User: A tryptophan sits beside a second one on a loop at this site of DauC, an actinomycete aklanonic acid methyltransferase. How do mutations change a minibinder's fit there?

Target: MGDVASGGHSTAEFWDGEADTFDEQPDHGLRDPVVRSAWDGLLGTVMPPASARIADLGCGTGSLSLLLVEAGHRVCGLDISPGMVAAAREKITGAGHEVELVVGDAAAPPWLPASFDVVLTRHVLWAMADPDAALARWIDLLAPGGRLVLVEGHWWTGAGMTAARASDLVLRHRGEADVIELREPAFWGGAISDERFVVVSRR

Starting binder: EIADFFRSLFNNADFTASEKFQLQYIMQEMFGYLKDTDEFKEAKEENPDLTDEEVFALIIQDYYSDPGSPEDFFEALKERR

Here is the predicted structure of the unmutated complex.
Amino acid sequence: MGDVASGGHSTAEFWDGEADTFDEQPDHGLRDPVVRSAWDGLLGTVMPPASARIADLGCGTGSLSLLLVEAGHRVCGLDISPGMVAAAREKITGAGHEVELVVGDAAAPPWLPASFDVVLTRHVLWAMADPDAALARWIDLLAPGGRLVLVEGHWWTGAGMTAARASDLVLRHRGEADVIELREPAFWGGAISDERFVVVSRR
Amino acid sequence: EIADFFRSLFNNADFTASEKFQLQYIMQEMFGYLKDTDEFKEAKEENPDLTDEEVFALIIQDYYSDPGSPEDFFEALKERR
Repeated sequence: MGDVASGGHSTAEFWDGEADTFDEQPDHGLRDPVVRSAWDGLLGTVMPPASARIADLGCGTGSLSLLLVEAGHRVCGLDISPGMVAAAREKITGAGHEVELVVGDAAAPPWLPASFDVVLTRHVLWAMADPDAALARWIDLLAPGGRLVLVEGHWWTGAGMTAARASDLVLRHRGEADVIELREPAFWGGAISDERFVVVSRR
Repeated sequence: EIADFFRSLFNNADFTASEKFQLQYIMQEMFGYLKDTDEFKEAKEENPDLTDEEVFALIIQDYYSDPGSPEDFFEALKERR
């Protein structure tokens, strides 16, 4: 009875199974132009004004990466799921662009230190087994003057992390954690009743 | 309260951080699905003062009112959708 102590069901296997329907959520697929415009506007606010080297860790089906490459940035995307990466490649090439996409673990991204001007994550930090270690690794990817852009939430179910907790985690490693609340329905395809935000850390 | 059920679920030490993310994803997807059903619309009519999230919570609590193991609940949610 070697019961498999594989209680760590492969995260990649779960997300592979979701890749076909992932984009049905408004903030994932950005299919509604109102929703897409809201995210594009946010990214324009939080990214550097010049073309930047951006690591999109946990890129999913590539919706944010696509917005960033369309804005003229140089994007490298990473996701644990081969299925998500395949969907992202199809989406981005279908839109006439190319982006480096890698199957990998956000806890151990495969790039050299100081290779990026921005590390972007959306809903990845709260899912890390060791968020402090993950943040330390992500910061190592940043060139001098680089920034973290961390989209997170504390959902009505109680899942996720609060802005206060996310800010505290970042401040253990950096000198700045600027919180921008994402309350507008346009981000989500409808009204929300919970806490959703981005933490920007420029230094 | 309704939040207590979910808070107990997401504070369950048997779930890893990744599994909690997966669970939240499934619940969010189910919420989107259920909002278009007759069951949800009837529950909203019966509870006009509740938010959509609170109505969803009532429906989910009713489905899973007797907690089994965390793994059983997680699997049931995956199968339900």

Reply: That tryptophan is the target's Trp156. All structures and binding effects here come from computation, not measurement. Mutated residues are always the binder's, and the partners they touch are the target's. Each variant is built on and compared with the current lead, initially the starting binder.

User: What does Phe21Leu/Ile26Pro/Glu53Asp/Arg81Pro do? Phe21 lies against Trp15, His123, Trp126 and Ala127, and Ile26 against Phe14. Glu53 touches Trp156 and hydrogen-bonds to Ser193, while Arg81 pairs with Glu18.

Reply: The modelled interaction gets much weaker, and no reliable pose emerges. Proline inside helix 2 may distort it, though the other mutations could contribute.

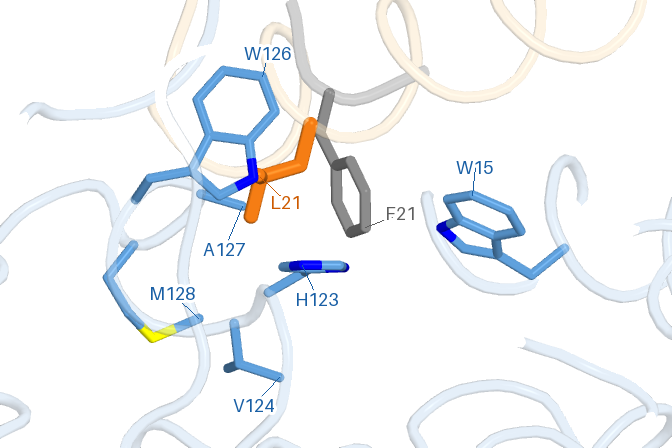
Phe21Leu laid onto the earlier pose near Trp15 and Trp126, with the old side chain gray, the new one orange and target residues blue. Throughout, dashed lines are the polar contacts of just the one model drawn; the discussion ignores those that don't recur across predictions.

User: And Glu19Tyr/Gln22Met, on helix 2? Glu19 has no steady partner, and Gln22 touches Phe14 and Trp15.

Reply: This is computed to be unfavorable. Tyr19 reaches Val4 and Thr11, and Met22 adds Thr11 to the old partners, so the contacts leave the decline unexplained.

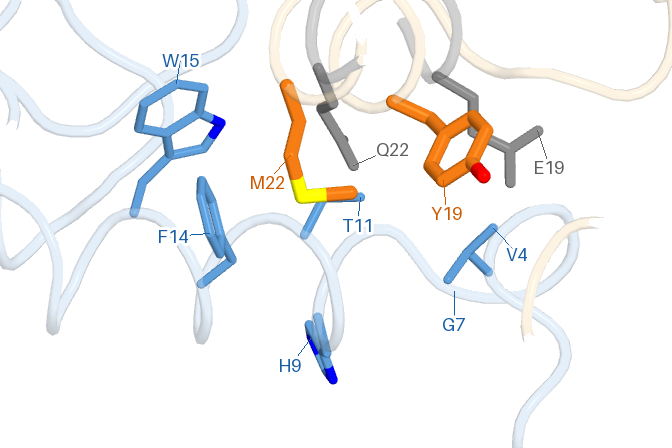
Gln22Met and Glu19Tyr near the target's Val4, Thr11, Phe14 and Trp15.

User: What about Phe6Leu/Gln22Asn/Phe31Trp/Glu53Gln? Phe6, Phe31 and Glu53 surround Trp156, Phe6 also meets Thr157, and Gln22 rests on Phe14 and Trp15.

Reply: The modelled interaction weakens sharply. Trp156 stays covered and Asn22 hydrogen-bonds to Trp15, but Leu6 loses Thr157 and the binder's Ala17 leaves Ala127. Looser packing may be responsible.

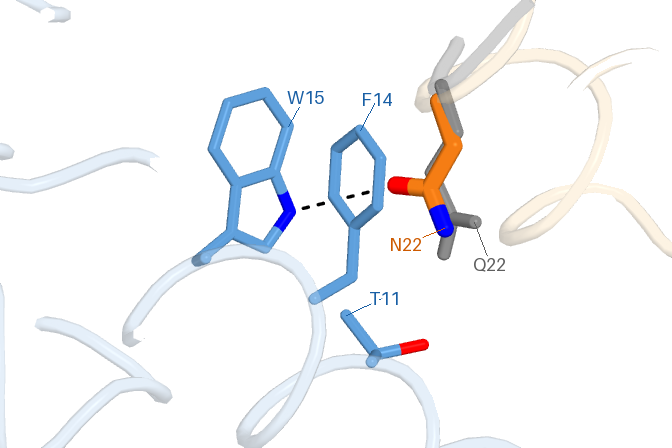
Gln22Asn beside the target's Thr11, Phe14 and Trp15.

User: In Arg7Leu/Glu29Arg, Arg7 only grazes Thr157, and Glu29 sits near the like-charged Glu18. What happens?

Reply: The modelled interaction is essentially unchanged, so the lead stays. In a different pose, Leu7 meets Phe14 and Arg29 finds no steady partner.

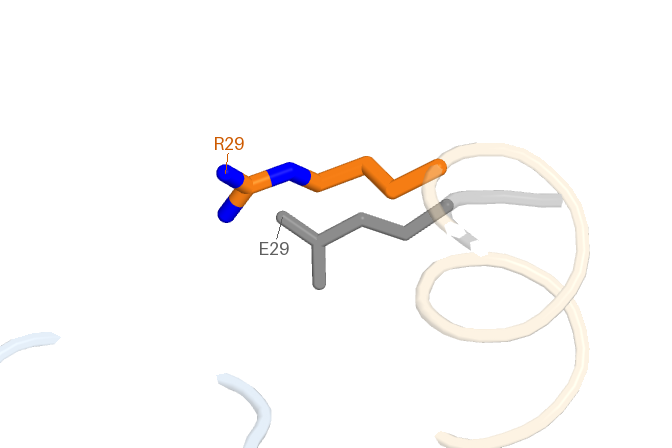
Glu29Arg, with the old binder laid onto the new pose and no target residue near enough to draw.

User: How does Phe6Tyr/Phe10Trp/Lys20Phe/Gln24Met fare? Phe6 covers Trp156 and Thr157, Phe10 covers Thr157 and Ala159, and Lys20 touches Trp126. Gln24 nestles among Trp126, Trp155 and Ala159, hydrogen-bonding to Thr157.

Reply: It is computed to be strongly unfavorable, with no trustworthy pose. Bulkier rings may crowd this patch, and methionine cannot replace glutamine's hydrogen bond.

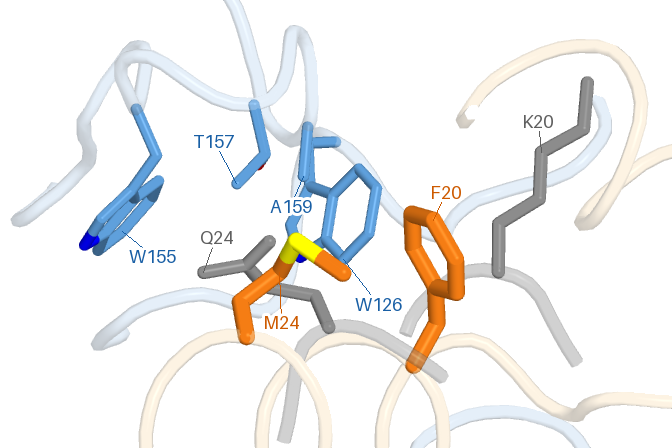
Gln24Met and Lys20Phe near the target's Trp126, Trp155 and Thr157.

User: And Ala17Gln/Glu19Asp? Ala17 touches Ala127, while Glu19 is free.

Reply: The computed effect is neutral, and neither is kept. Gln17 adds Met128 and a hydrogen bond to the Trp126 backbone, without evident benefit. Asp19 remains unpartnered.

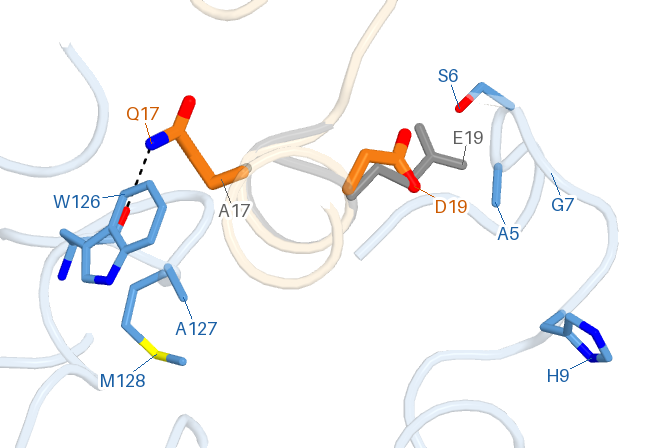
Ala17Gln and Glu19Asp, with the target's Trp126, Ala127 and Met128.

User: What of Tyr25Ser/Glu53Pro? Tyr25 lies among Phe14, Trp15, Glu18, Phe22 and His28, and Glu53 meets Trp156 and Ser193.

Reply: The modelled interaction gets weaker, and the pose shifts. Ser25 only hydrogen-bonds to Glu18, probably leaving the aromatic pocket unfilled. Pro53 keeps Trp156 but loses Ser193.

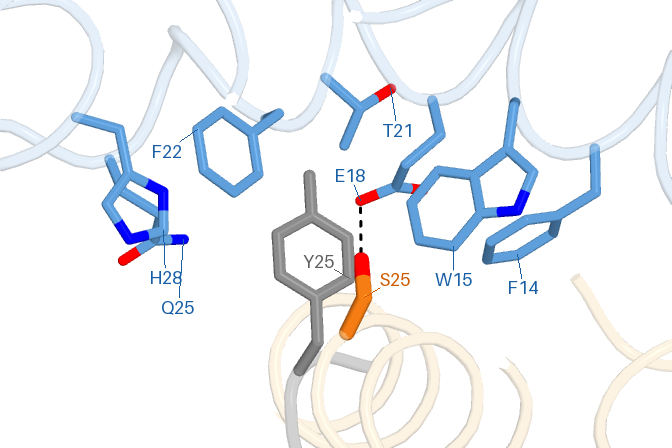
Tyr25Ser amid the target's Phe14, Trp15, Glu18, Phe22 and His28.

User: Consider Phe6Ile/Ala17Pro. Phe6, on helix 1, touches Trp156 and Thr157, and Ala17, at the start of helix 2, touches Ala127.

Reply: The pair is computed to be favorable and becomes the current lead. Ile6 keeps both partners, and Pro17 adds Met128. Gln17 also reaches Met128, so proline's rigidity, which suits a helix's first turn, or isoleucine's fit may matter more.

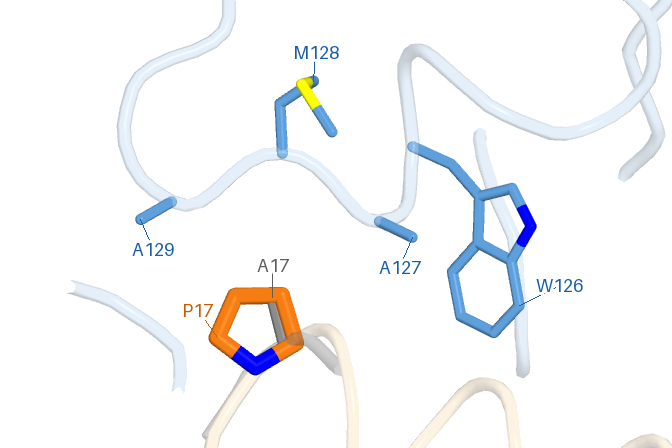
Ala17Pro beside the target's Ala127, Met128 and Ala129.

User: What does Phe10Trp/Glu53Asp do to that lead? Phe10 rests on Thr157 and Ala159, and Glu53 on Trp156 and Ser193.

Reply: It weakens the modelled interaction. Trp10 adds Gly158 and a hydrogen bond to the Thr157 backbone. Asp53 keeps its partners but approaches Asp194, so repulsion may offset the additions.

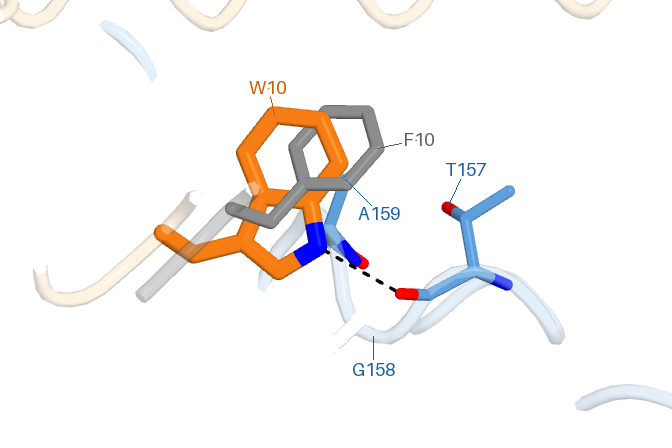
Phe10Trp by the target's Thr157, Gly158 and Ala159.

User: And Phe10Val/Glu29Tyr, replacing that same ring and the acid near Glu18?

Reply: The computed effect is unfavorable. The pose shifts, with Tyr29 touching Val4. Val10 has no steady contact and is perhaps too short to reach the target's loop.

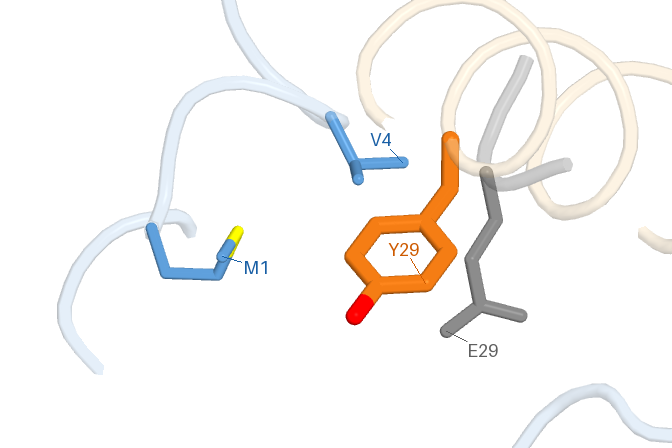
Glu29Tyr near the target's Met1 and Val4, with the old binder laid onto the new pose.

User: What about Phe10Gln/Tyr25Phe/Glu29Asn/Glu53Asp? These replace the residues by Thr157, in the aromatic pocket, near Glu18 and on Ser193, respectively.

Reply: A far weaker modelled interaction results, in another pose. Gln10 meets Phe14, Phe25 moves to Trp126 and Ala127, and Asn29 and Asp53 lack steady partners. Altering several anchors together probably unseats the binder.

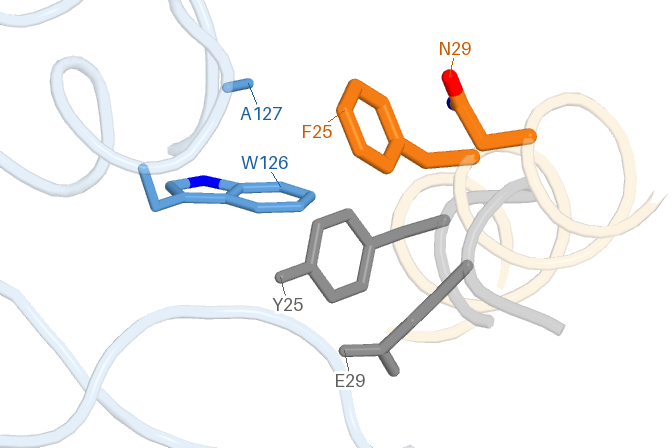
Tyr25Phe and Glu29Asn, with the target's Trp126 and Ala127 and the old binder laid onto the new pose.

User: How about Ser18Thr/Phe21Lys/Gln24Arg/Arg81Leu? Ser18 and Gln24 hydrogen-bond to Thr11 and Thr157, respectively. Phe21 sits among Trp15, Trp126 and Ala127, and Arg81 pairs with Glu18.

Reply: This is computed to be very unfavorable. Both hydrogen bonds and the salt bridge vanish. Lys21 keeps its neighbors and bonds to the His123 backbone, but burying its charge is likely costly.

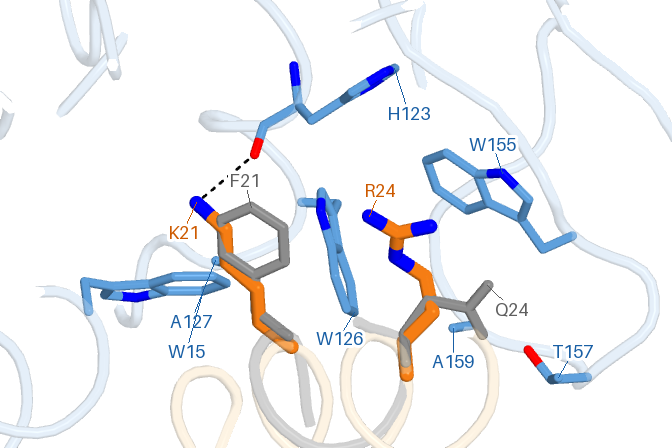
Phe21Lys and Gln24Arg among the target's Trp15, His123, Trp126 and Thr157.

User: And Ala3Leu/Glu19Asp/Glu29Lys/Tyr33Arg? Ala3, Glu19 and Tyr33 have no steady partners, and Glu29 faces Glu18.

Reply: The modelled interaction gets stronger, making this the current lead. Leu3 reaches Trp156. Lys29 forms a salt bridge with Glu18 and a hydrogen bond to Thr21, and Arg33 pairs with Glu24. Matched charges and added packing plausibly outweigh Asp19's closeness to Asp3, though no mutation is tested alone.

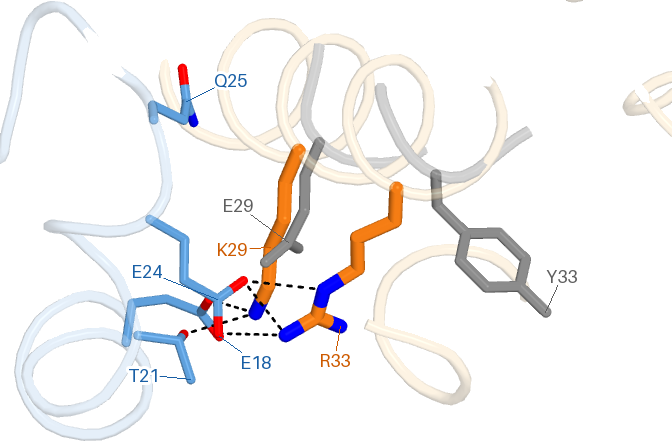
Glu29Lys and Tyr33Arg facing the target's Glu18, Thr21 and Glu24.

User: What does Phe21Leu/Phe56Pro do? Phe21 touches Trp15, Trp126 and Ala127, and Phe56, in helix 4, touches Trp156.

Reply: The modelled interaction becomes weaker. Leu21 keeps those partners, though it may fill the space less well. Pro56 loses Trp156 and may bend its helix.

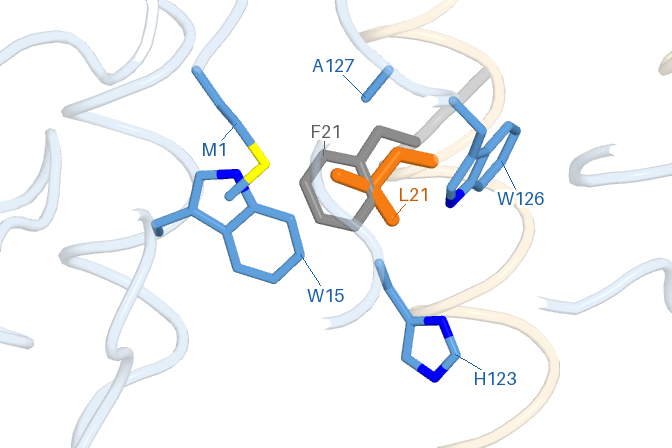
Phe21Leu among the target's Trp15, Trp126 and Ala127.

User: And Asp19Asn/Gln22Ile? Asp19 is near Asp3, and Gln22 now touches only Phe14.

Reply: The modelled interaction holds about level, and the lead stands. Asn19 removes the like-charge pairing and Ile22 adds Trp15, suggesting that neither position is limiting.

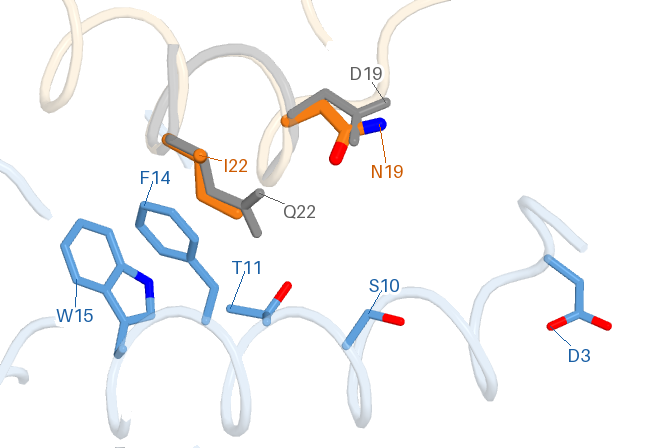
Gln22Ile and Asp19Asn near the target's Asp3, Phe14 and Trp15.

User: What about Arg7Gly/Lys20Gly/Gln28Leu/Glu71Asp? Arg7 now hydrogen-bonds to the Trp156 backbone and touches Thr157. Lys20 lies along Trp126, Gln28 brushes Gln25, Trp155 and Arg196, and Glu71 is free.

Reply: The set is computed to be markedly unfavorable. Leu28 gains packing against Trp155 and Trp156, but the glycines give up nearly all contact and probably loosen their helices.

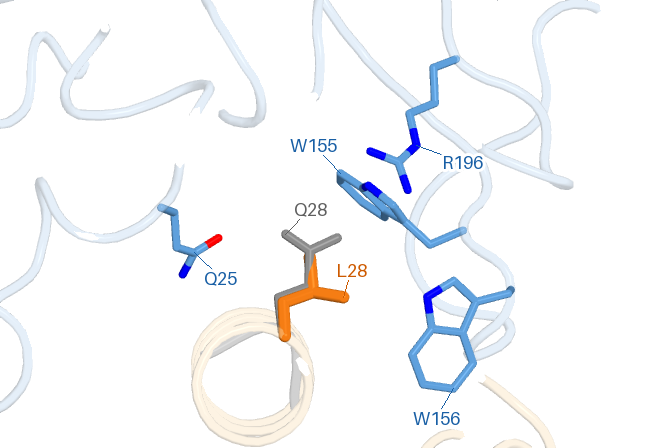
Gln28Leu near the target's Gln25, Trp155, Trp156 and Arg196.

User: Which design comes out best, and what does this target want?

Reply: The best carries Ala3Leu/Phe6Ile/Ala17Pro/Glu19Asp/Glu29Lys/Tyr33Arg. Its modelled interaction is far stronger than the starting binder's, with a confidently predicted interface.

Final binder: EILDFIRSLFNNADFTPSDKFQLQYIMQKMFGRLKDTDEFKEAKEENPDLTDEEVFALIIQDYYSDPGSPEDFFEALKERR

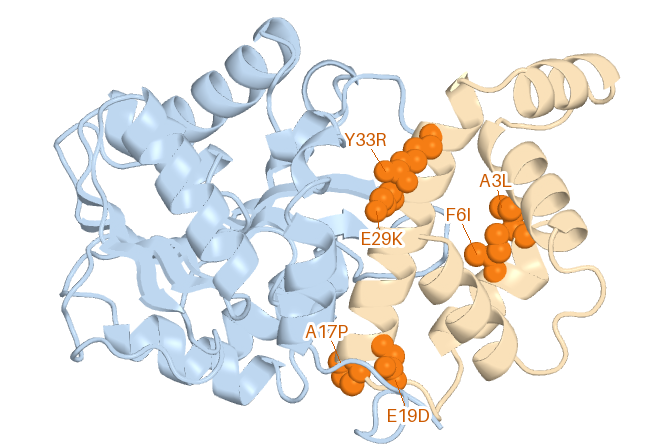
The final complex, with the target pale blue, the binder pale orange and the mutated side chains as orange spheres.

The predictions favor hydrophobic binder residues at 3, 6, 31 and 56 around the target's Trp156, with Phe10 on the same loop. They favor binder rings at 21 and 25 against the target's aromatic residues, and proline at 17 by its Ala127. The binder's Arg7, Ser18, Gln24 and Glu53 supply hydrogen bonds, and its Lys20 lies along the target's Trp126. Positive side chains at 29, 33 and 81 suit the target's Glu18 and Glu24.

Because mutations come in groups, individual effects remain inferences. Still, the predictions argue against glycine or proline within the binder's helices, shrinking its rings at 10, 21 or 25, burying charge at 21, and trading established hydrogen bonds for extra contacts.